Biochemist: Which surface of the MaoC-like domain-containing protein does this 94-residue minibinder cover? Here are the sequences.

Target: MTPIRSADELLPGQAFDLGRFVLTREEVLDFARRFDPQPFHLDDDAARGSIFGRLVASGVHTFAAAVGHLIRSGLVSQVNQGAGGAELTWAAALEPDTPVTMRVIVEEVRPMRSKPHLAVVKLRYRVAKAGDGTVVLDVLAPHFMKR

Starting binder: GYKEKGKKAEKVLMEVAEKRGLSEEEKAKVRELVRKTFKEFEKNPPKLTNKDMLKLYKRLVKELSKIIDDPDDVYTLLSKGFVATFDGEIKNDN

A model of the two together, with the target as the first chain:
């Protein structure tokens, strides 16, 4: 993927397809043991008894994986200086070993008044199941990017 | 088409303008610019390449800056308008 060289190249409404990733069962269990040890993320019997009815990945894990996929893509590697937060919506549960697609959509580009060499770029990450397009995670994150 | 996209964009921009506290004069001028711009799109649909869209974006920044006092409102309105209109349709020039 060709990296963005300047926030001034970005347009609201522009989208970047970052391809697919998958969270394996082993990854789901490893993450949950460390960071979100709910029984329904760790144990098939507990998960069957839960509102999910099956073992599913932690929502926190799906967010972490989306961030990693964005960074590994190289898209923002030359411009990204940090992020000012994130609004997360977990729209659906994600089973292990289920491929997802990720898109990044530019929602807003705004030069910073106090730091004119920087812009605030609000990126929307949308993670959806590859098979049927079910949205799993929607993130809106303001990034600080070089102009 | 662009007639329907223009109605959507106008609605979105008037809602944003109201929320941001733009004056009635500013809102009226923004509405007129939106309608004019989308009439142009109906006759000559824009090329959805990054290069051509960037030229359009820069032109509209300049035009909105003549209408709206607060530069943050210019970028907020234009960003919302572009998202409402193009919704991930702009092609990346690699």
């Amino acid at each position: 993927m060709t990296p963005i060289r300047s926030a001034d190249e970005l347009l609201p409404g522009q989208a970047f397809d970052l391809g697919r990733f998958v969270l394996t069962r082993e990854e789901v269990l490893d993450f949950a043991r460390r960071f979100d040890p709910q029984p329904f993320h760790l144990d098939d019997d507990a998960a069957r008894g839960s509102i999910f009815g099956r073992l599913v990945a932690s929502g926190v894990h799906t967010f972490a994986a989306a961030v990693g996929h964005l960074i590994r893509s190289g898209l923002v590697s030359q411009v990204n200086q940090g992020a000012g937060g994130a609004e997360l919506t977990w729209a659906a549960a994600l089973e292990p070993d289920t491929p997802v697609t990720m898109r990044v959509i530019v929602e807003e580009v705004r030069p910073m008044r106090s730091k004119p060499h920087l812009a605030v770029v609000k990126l929307r990450y949308r993670v959806a199941k590859a098979g049927d397009g079910t949205v799993v995670l929607d993130v809106l994150a303001p990034h600080f990017m070089k102009r | 088409g662009y007639k329907e996209k223009g109605k959507k964009a106008e609605k979105v921009l008037m809602e944003v303008a109201e929320k941001r506290g733009l004056s009635e004069e500013e809102k009226a001028k923004v509405r007129e610019l939106v309608r004019k711009t989308f009439k142009e799109f109906e006759k000559n649909p824009p090329k959805l390449t990054n290069k051509d869209m960037l030229k359009l974006y820069k032109r509209l920044v300049k035009e909105l800056s003549k209408i709206i006092d607060d530069p943050d409102d210019v970028y907020t309105l234009l960003s919302k308008g572009f998202v409402a209109t193009f919704d991930g349709e702009i092609k990346n020039d690699n």

Structural biologist: It covers two stretches of the target, roughly Asp8 to Phe16 and Val106 to Arg113, using its third and fourth helices and nearby loops. Every structure and binding outcome we discuss is computed, not measured.

Biochemist: What happens with the binder mutations L54A in helix 3, D72A in helix 4 and E89Q in the tail loop?

Structural biologist: That variant is strongly disfavored by the calculation. Leu54 originally rests against target Leu11, while Asp72 touches target Arg110 and forms a salt bridge with Arg113. Alanines would shorten the first contact and remove the charge, but no reliable complex emerges, and the blame cannot be divided.

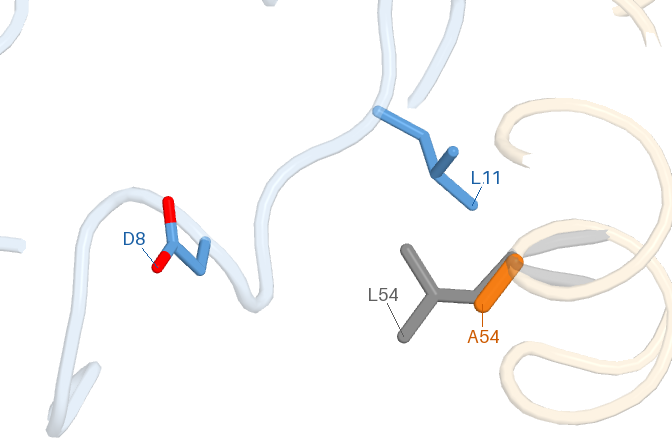
L54A near target Asp8 and Leu11, overlaid on the earlier pose, with the old side chain gray, the new one orange and target residues blue. Dashes in these pictures mark polar contacts in a single prediction; a bond that most other predictions lack is treated as absent in the text.

Biochemist: And L54F with V83N and N94H?

Structural biologist: It ranks far worse than the start, with no dependable placement. Besides enlarging the residue beside target Leu11, it puts a polar amide where Val83 meets target Pro12 and Glu107. Either could disturb the fit. The binder's terminal Asn94 only grazes target Thr2.

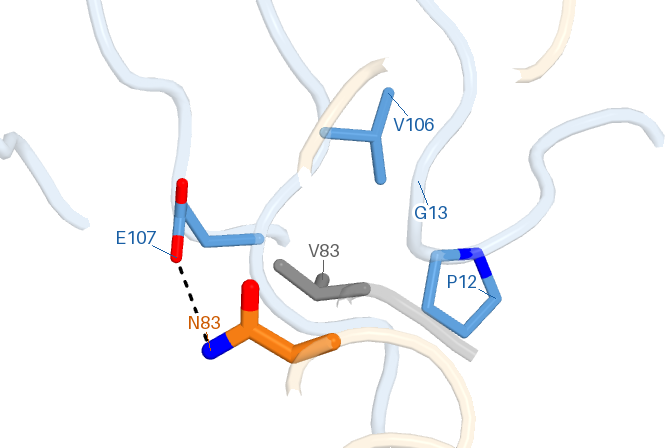
V83N beside target Pro12, Gly13, Val106 and Glu107.

Biochemist: What about V83A alone, in helix 4?

Structural biologist: It is predicted to be deleterious. Alanine loses valine's contacts with target Pro12 and Glu107, suggesting that a methyl group is too short to reach them.

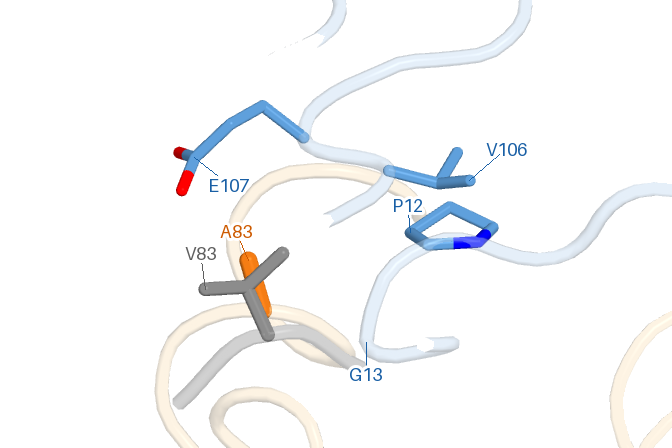
V83A beside target Pro12, Gly13, Val106 and Glu107.

Biochemist: How does Y57M fare in helix 3?

Structural biologist: It is computed to be highly unfavorable. Tyr57 lies against target Leu11 and Pro12, whereas the methionine variant cannot be placed with confidence. A flexible chain probably substitutes poorly for a broad ring against proline.

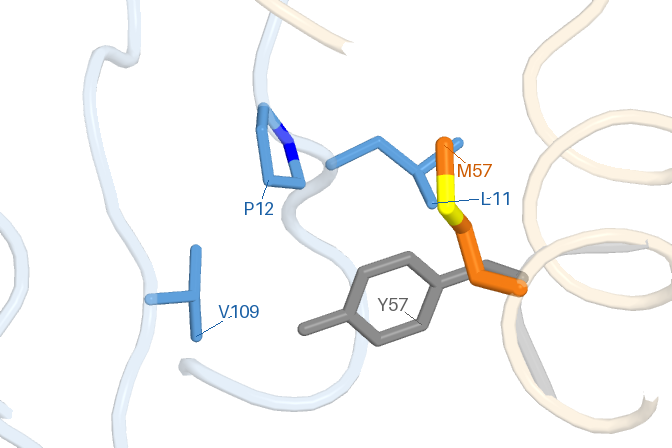
Y57M overlaid on the earlier pose, near target Leu11, Pro12 and Val109.

Biochemist: And E89Q by itself?

Structural biologist: It is predicted to be neutral and is not kept. Both side chains just brush target Gly13, so this charge seems to matter little. That points toward the alanines as the trouble in the first variant.

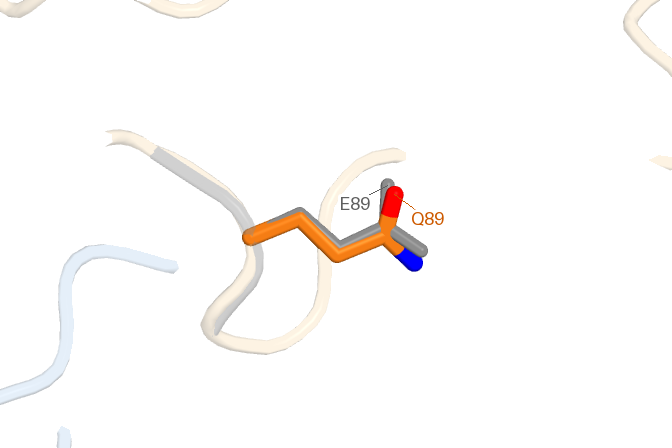
E89Q, with no target residue close enough to draw.

Biochemist: What do D70S, D72L and N92S do together?

Structural biologist: They are predicted to be severely damaging. Loop residue Asp70 and nearby Asp72 both pair with target Arg113, and the tail's Asn92 hydrogen-bonds to target Gln14 and the Ala15 backbone. The variant has no trustworthy pose, plausibly in part because the arginine loses its acidic partners.

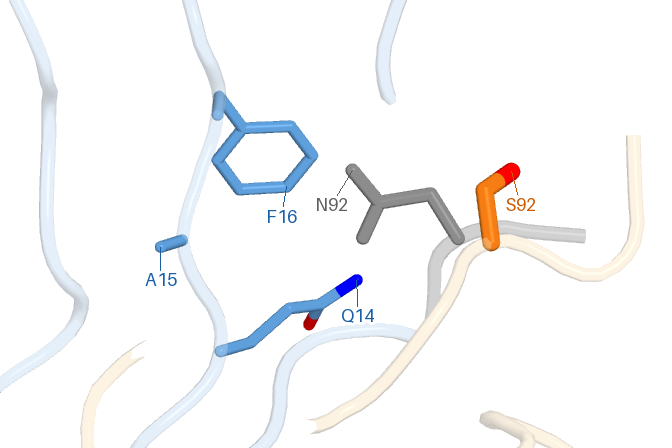
N92S overlaid on the earlier pose, near target Gln14, Ala15 and Phe16.

Biochemist: What about D87A in the tail?

Structural biologist: It ranks about the same, so the start remains the running best. Either residue merely skims target Gly13, and the carboxylate appears dispensable.

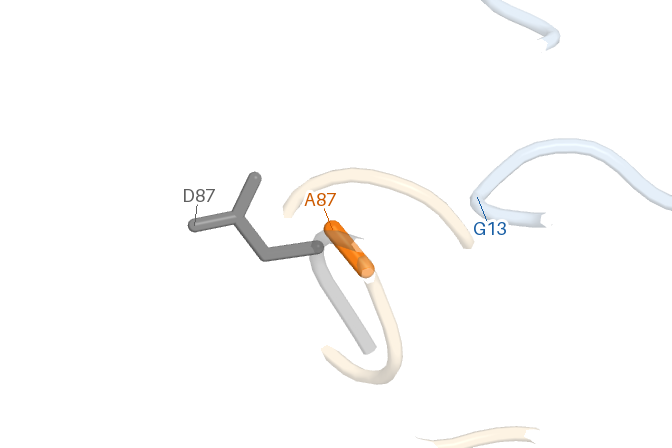
D87A beside target Gly13.

Biochemist: And F82V in helix 4, with E89R and N92S?

Structural biologist: This variant is disfavored by the calculation. Val82 still meets target Pro12, and Arg89 hardly engages Gly13. Ser92 keeps contact with target Phe16 but loses asparagine's hydrogen bonds. Binder Ser79 and Gly88 also lose their bonds to the target backbone, and new contacts, including binder Asn50 to target Gln14, apparently fail to compensate.

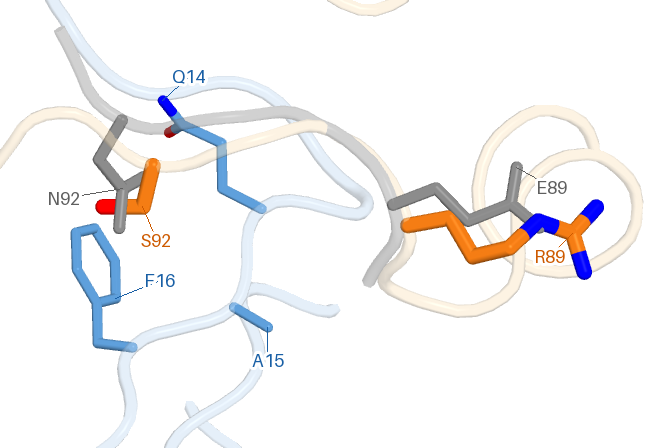
N92S and E89R, with target Gln14, Ala15 and Phe16.

Biochemist: How about T76R in helix 4?

Structural biologist: It is predicted to be beneficial and becomes the running best. Thr76 scarcely reaches target Glu108, while Arg76 sits near target Arg110. Like charges ordinarily repel, so the contacts do not explain the gain.

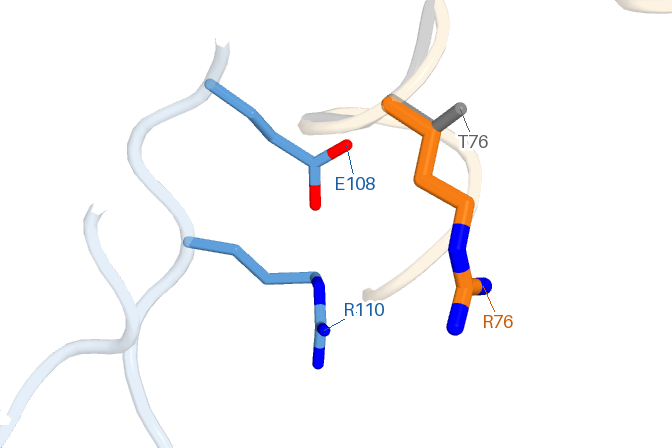
T76R near target Glu108 and Arg110.

Biochemist: On that background, what of N50K, Y57L and V83L?

Structural biologist: The variant ranks far worse and has no convincing pose. In the running best, Asn50 in helix 3 hydrogen-bonds to the target's Glu9 backbone, and Tyr57 to its Val109 backbone. Leu57 lacks both ring and hydroxyl, echoing Y57M, though Lys50 or the extra bulk of Leu83 near target Pro12 could contribute.

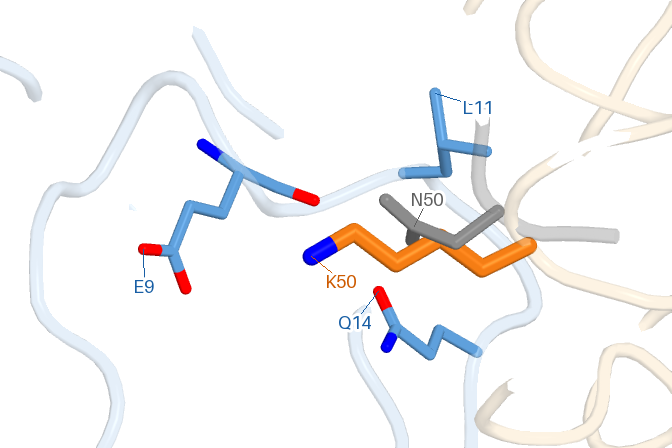
N50K near target Glu9, Leu11 and Gln14.

Biochemist: And F82M with G88N and I90K?

Structural biologist: Together they are computed to be unfavorable. Met82 retains target Pro12 but loses Leu11. Asn88 trades glycine's backbone bond with target Gly13 for a hydrogen bond to Arg103. Lys90 gives up isoleucine's contacts with target Leu11 and Gln14, and binder Asn92 loses its hydrogen bonds. Reduced nonpolar cover over that leucine is one possible cause.

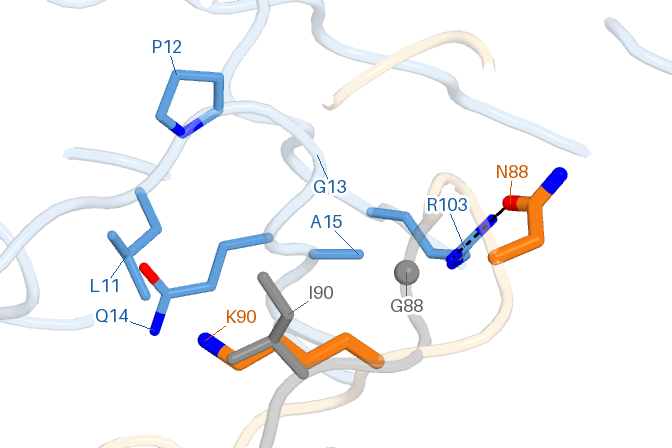
G88N and I90K, with target Leu11 through Ala15 and Arg103.

Biochemist: What does Y75W do in helix 4?

Structural biologist: It is predicted to be highly deleterious. Tyr75 lies along target Arg110 and Pro111, but with tryptophan the binder's placement becomes uncertain. The larger ring may not fit there.

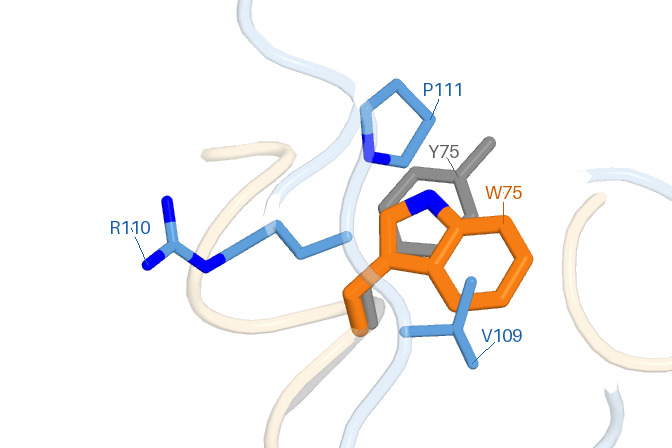
Y75W overlaid on the earlier pose, near target Val109, Arg110 and Pro111.

Biochemist: And F82W?

Structural biologist: It ranks far worse. Tryptophan keeps phenylalanine's contacts with target Leu11 and Pro12 and adds a hydrogen bond to the Pro12 backbone. However, binder Tyr57 and Ser79 lose their bonds to target Val109, and Val83 leaves target Glu107. The added bulk probably displaces neighboring parts of the interface.

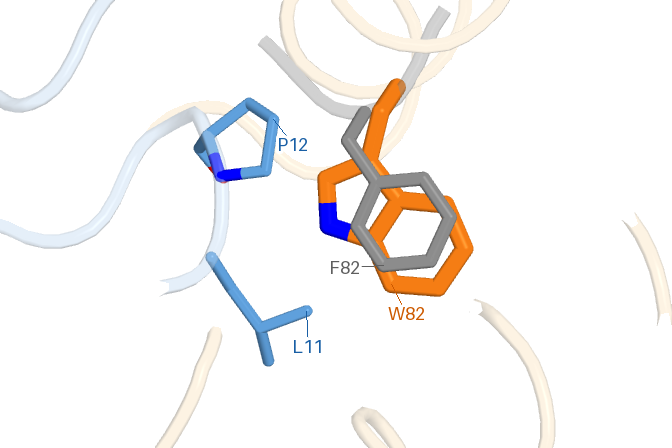
F82W beside target Leu11 and Pro12.

Biochemist: What about N50R and E63K in helix 3, with K80R in helix 4?

Structural biologist: They are favored by the calculation, and all join the running best. Arg50 keeps the hydrogen bond to the target's Glu9 backbone and now also nestles against that residue. Position 63 makes no consistent contact either way, while Arg80 just reaches target Glu107. Added positive charge may suit these acidic residues, but no single mutation can be credited.

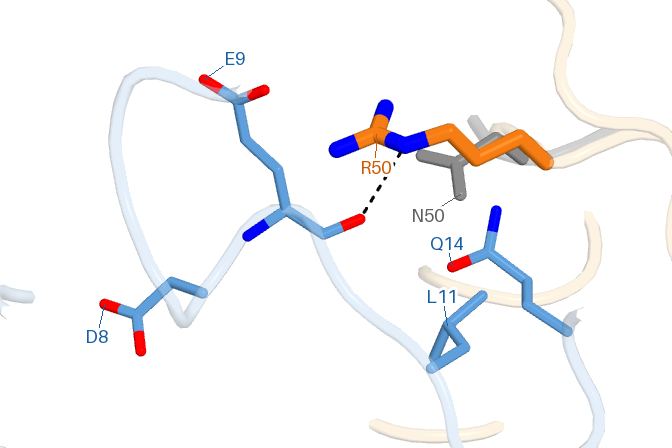
N50R near target Asp8, Glu9, Leu11 and Gln14.

Biochemist: How do Y57D, D72R and D87H fare?

Structural biologist: They are predicted to be very damaging, and no reliable complex results. Asp57 puts a charge where tyrosine covers target Leu11 and Pro12, and Arg72 replaces a salt-bridge partner of target Arg113 with a like charge. Both seem likelier causes than the change at position 87, which only grazes target Gly13.

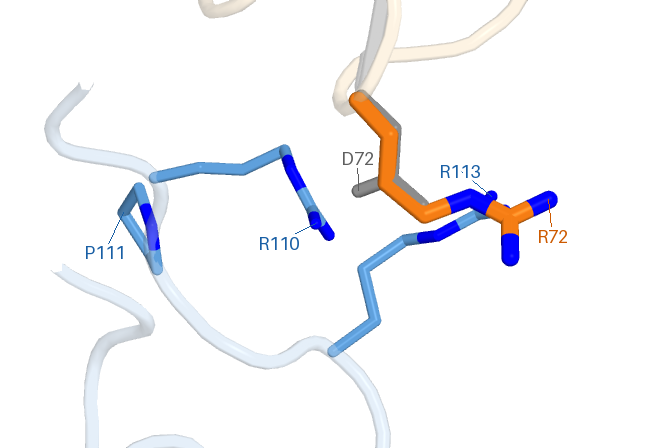
D72R overlaid on the earlier pose, near target Arg110, Pro111 and Arg113.

Biochemist: And M53L in helix 3, L78I in helix 4 and D87A?

Structural biologist: This variant is predicted to be advantageous, and all three are kept. Leu53 settles against target Leu11, which methionine hardly reaches. Position 78 still makes no steady target contact, and Ala87, neutral alone earlier, still skims target Gly13. Binder Arg50, Phe82 and Ile90 gain contacts with target Gln14, Leu11 and Gly13, respectively. Meanwhile, binder Leu54 leaves Leu11, Gly88 loses its backbone bond and Asn92 leaves target Phe16. Repacking around Leu11 may explain the gain, though M53L is never isolated.

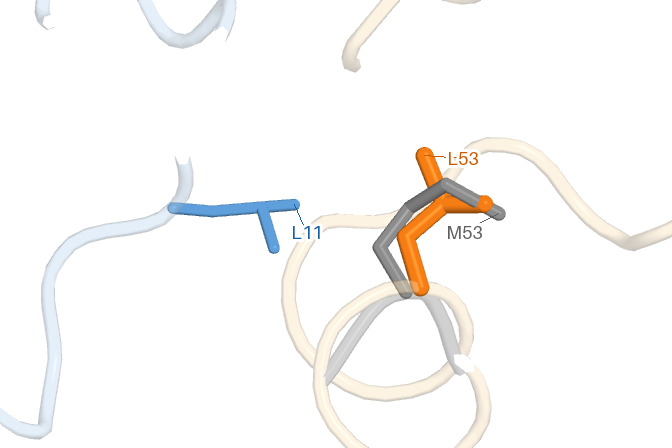
M53L beside target Leu11.

Biochemist: Which design is best overall?

Structural biologist: That last variant, carrying N50R, M53L, E63K, T76R, L78I, K80R and D87A. It ranks far better than the start, and its interface is predicted with confidence.

Final binder: GYKEKGKKAEKVLMEVAEKRGLSEEEKAKVRELVRKTFKEFEKNPPKLTRKDLLKLYKRLVKKLSKIIDDPDDVYRLISRGFVATFAGEIKNDN

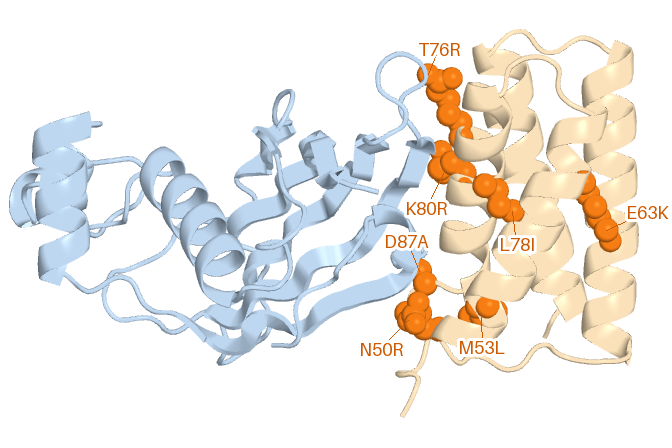
The final complex, with the target pale blue, the binder pale orange and side chains that differ from the start as orange spheres.

Biochemist: So what does this target want from a binder?

Structural biologist: The predictions favor close nonpolar cover over target Leu11 and Pro12, supplied by the binder's aromatic Tyr57 and Phe82 and aliphatic Leu53, Val83 and Ile90. Along the other stretch, they favor Tyr75 against target Arg110 and Pro111, the small polar Ser79 bonded to the target's Val109 backbone, and acids at 70 and 72 near target Arg113. Arginine is favored at 76 for unclear reasons, and at 50, beside target Glu9, as part of a combination. Binder positions 87 and 89 tolerate losing their charge.

The calculations argue against shrinking Val83, removing the Tyr57 ring or putting tryptophan at 75 or 82. Replacing Asp72 or making position 90 charged also looks risky, though that evidence comes only from combined mutations.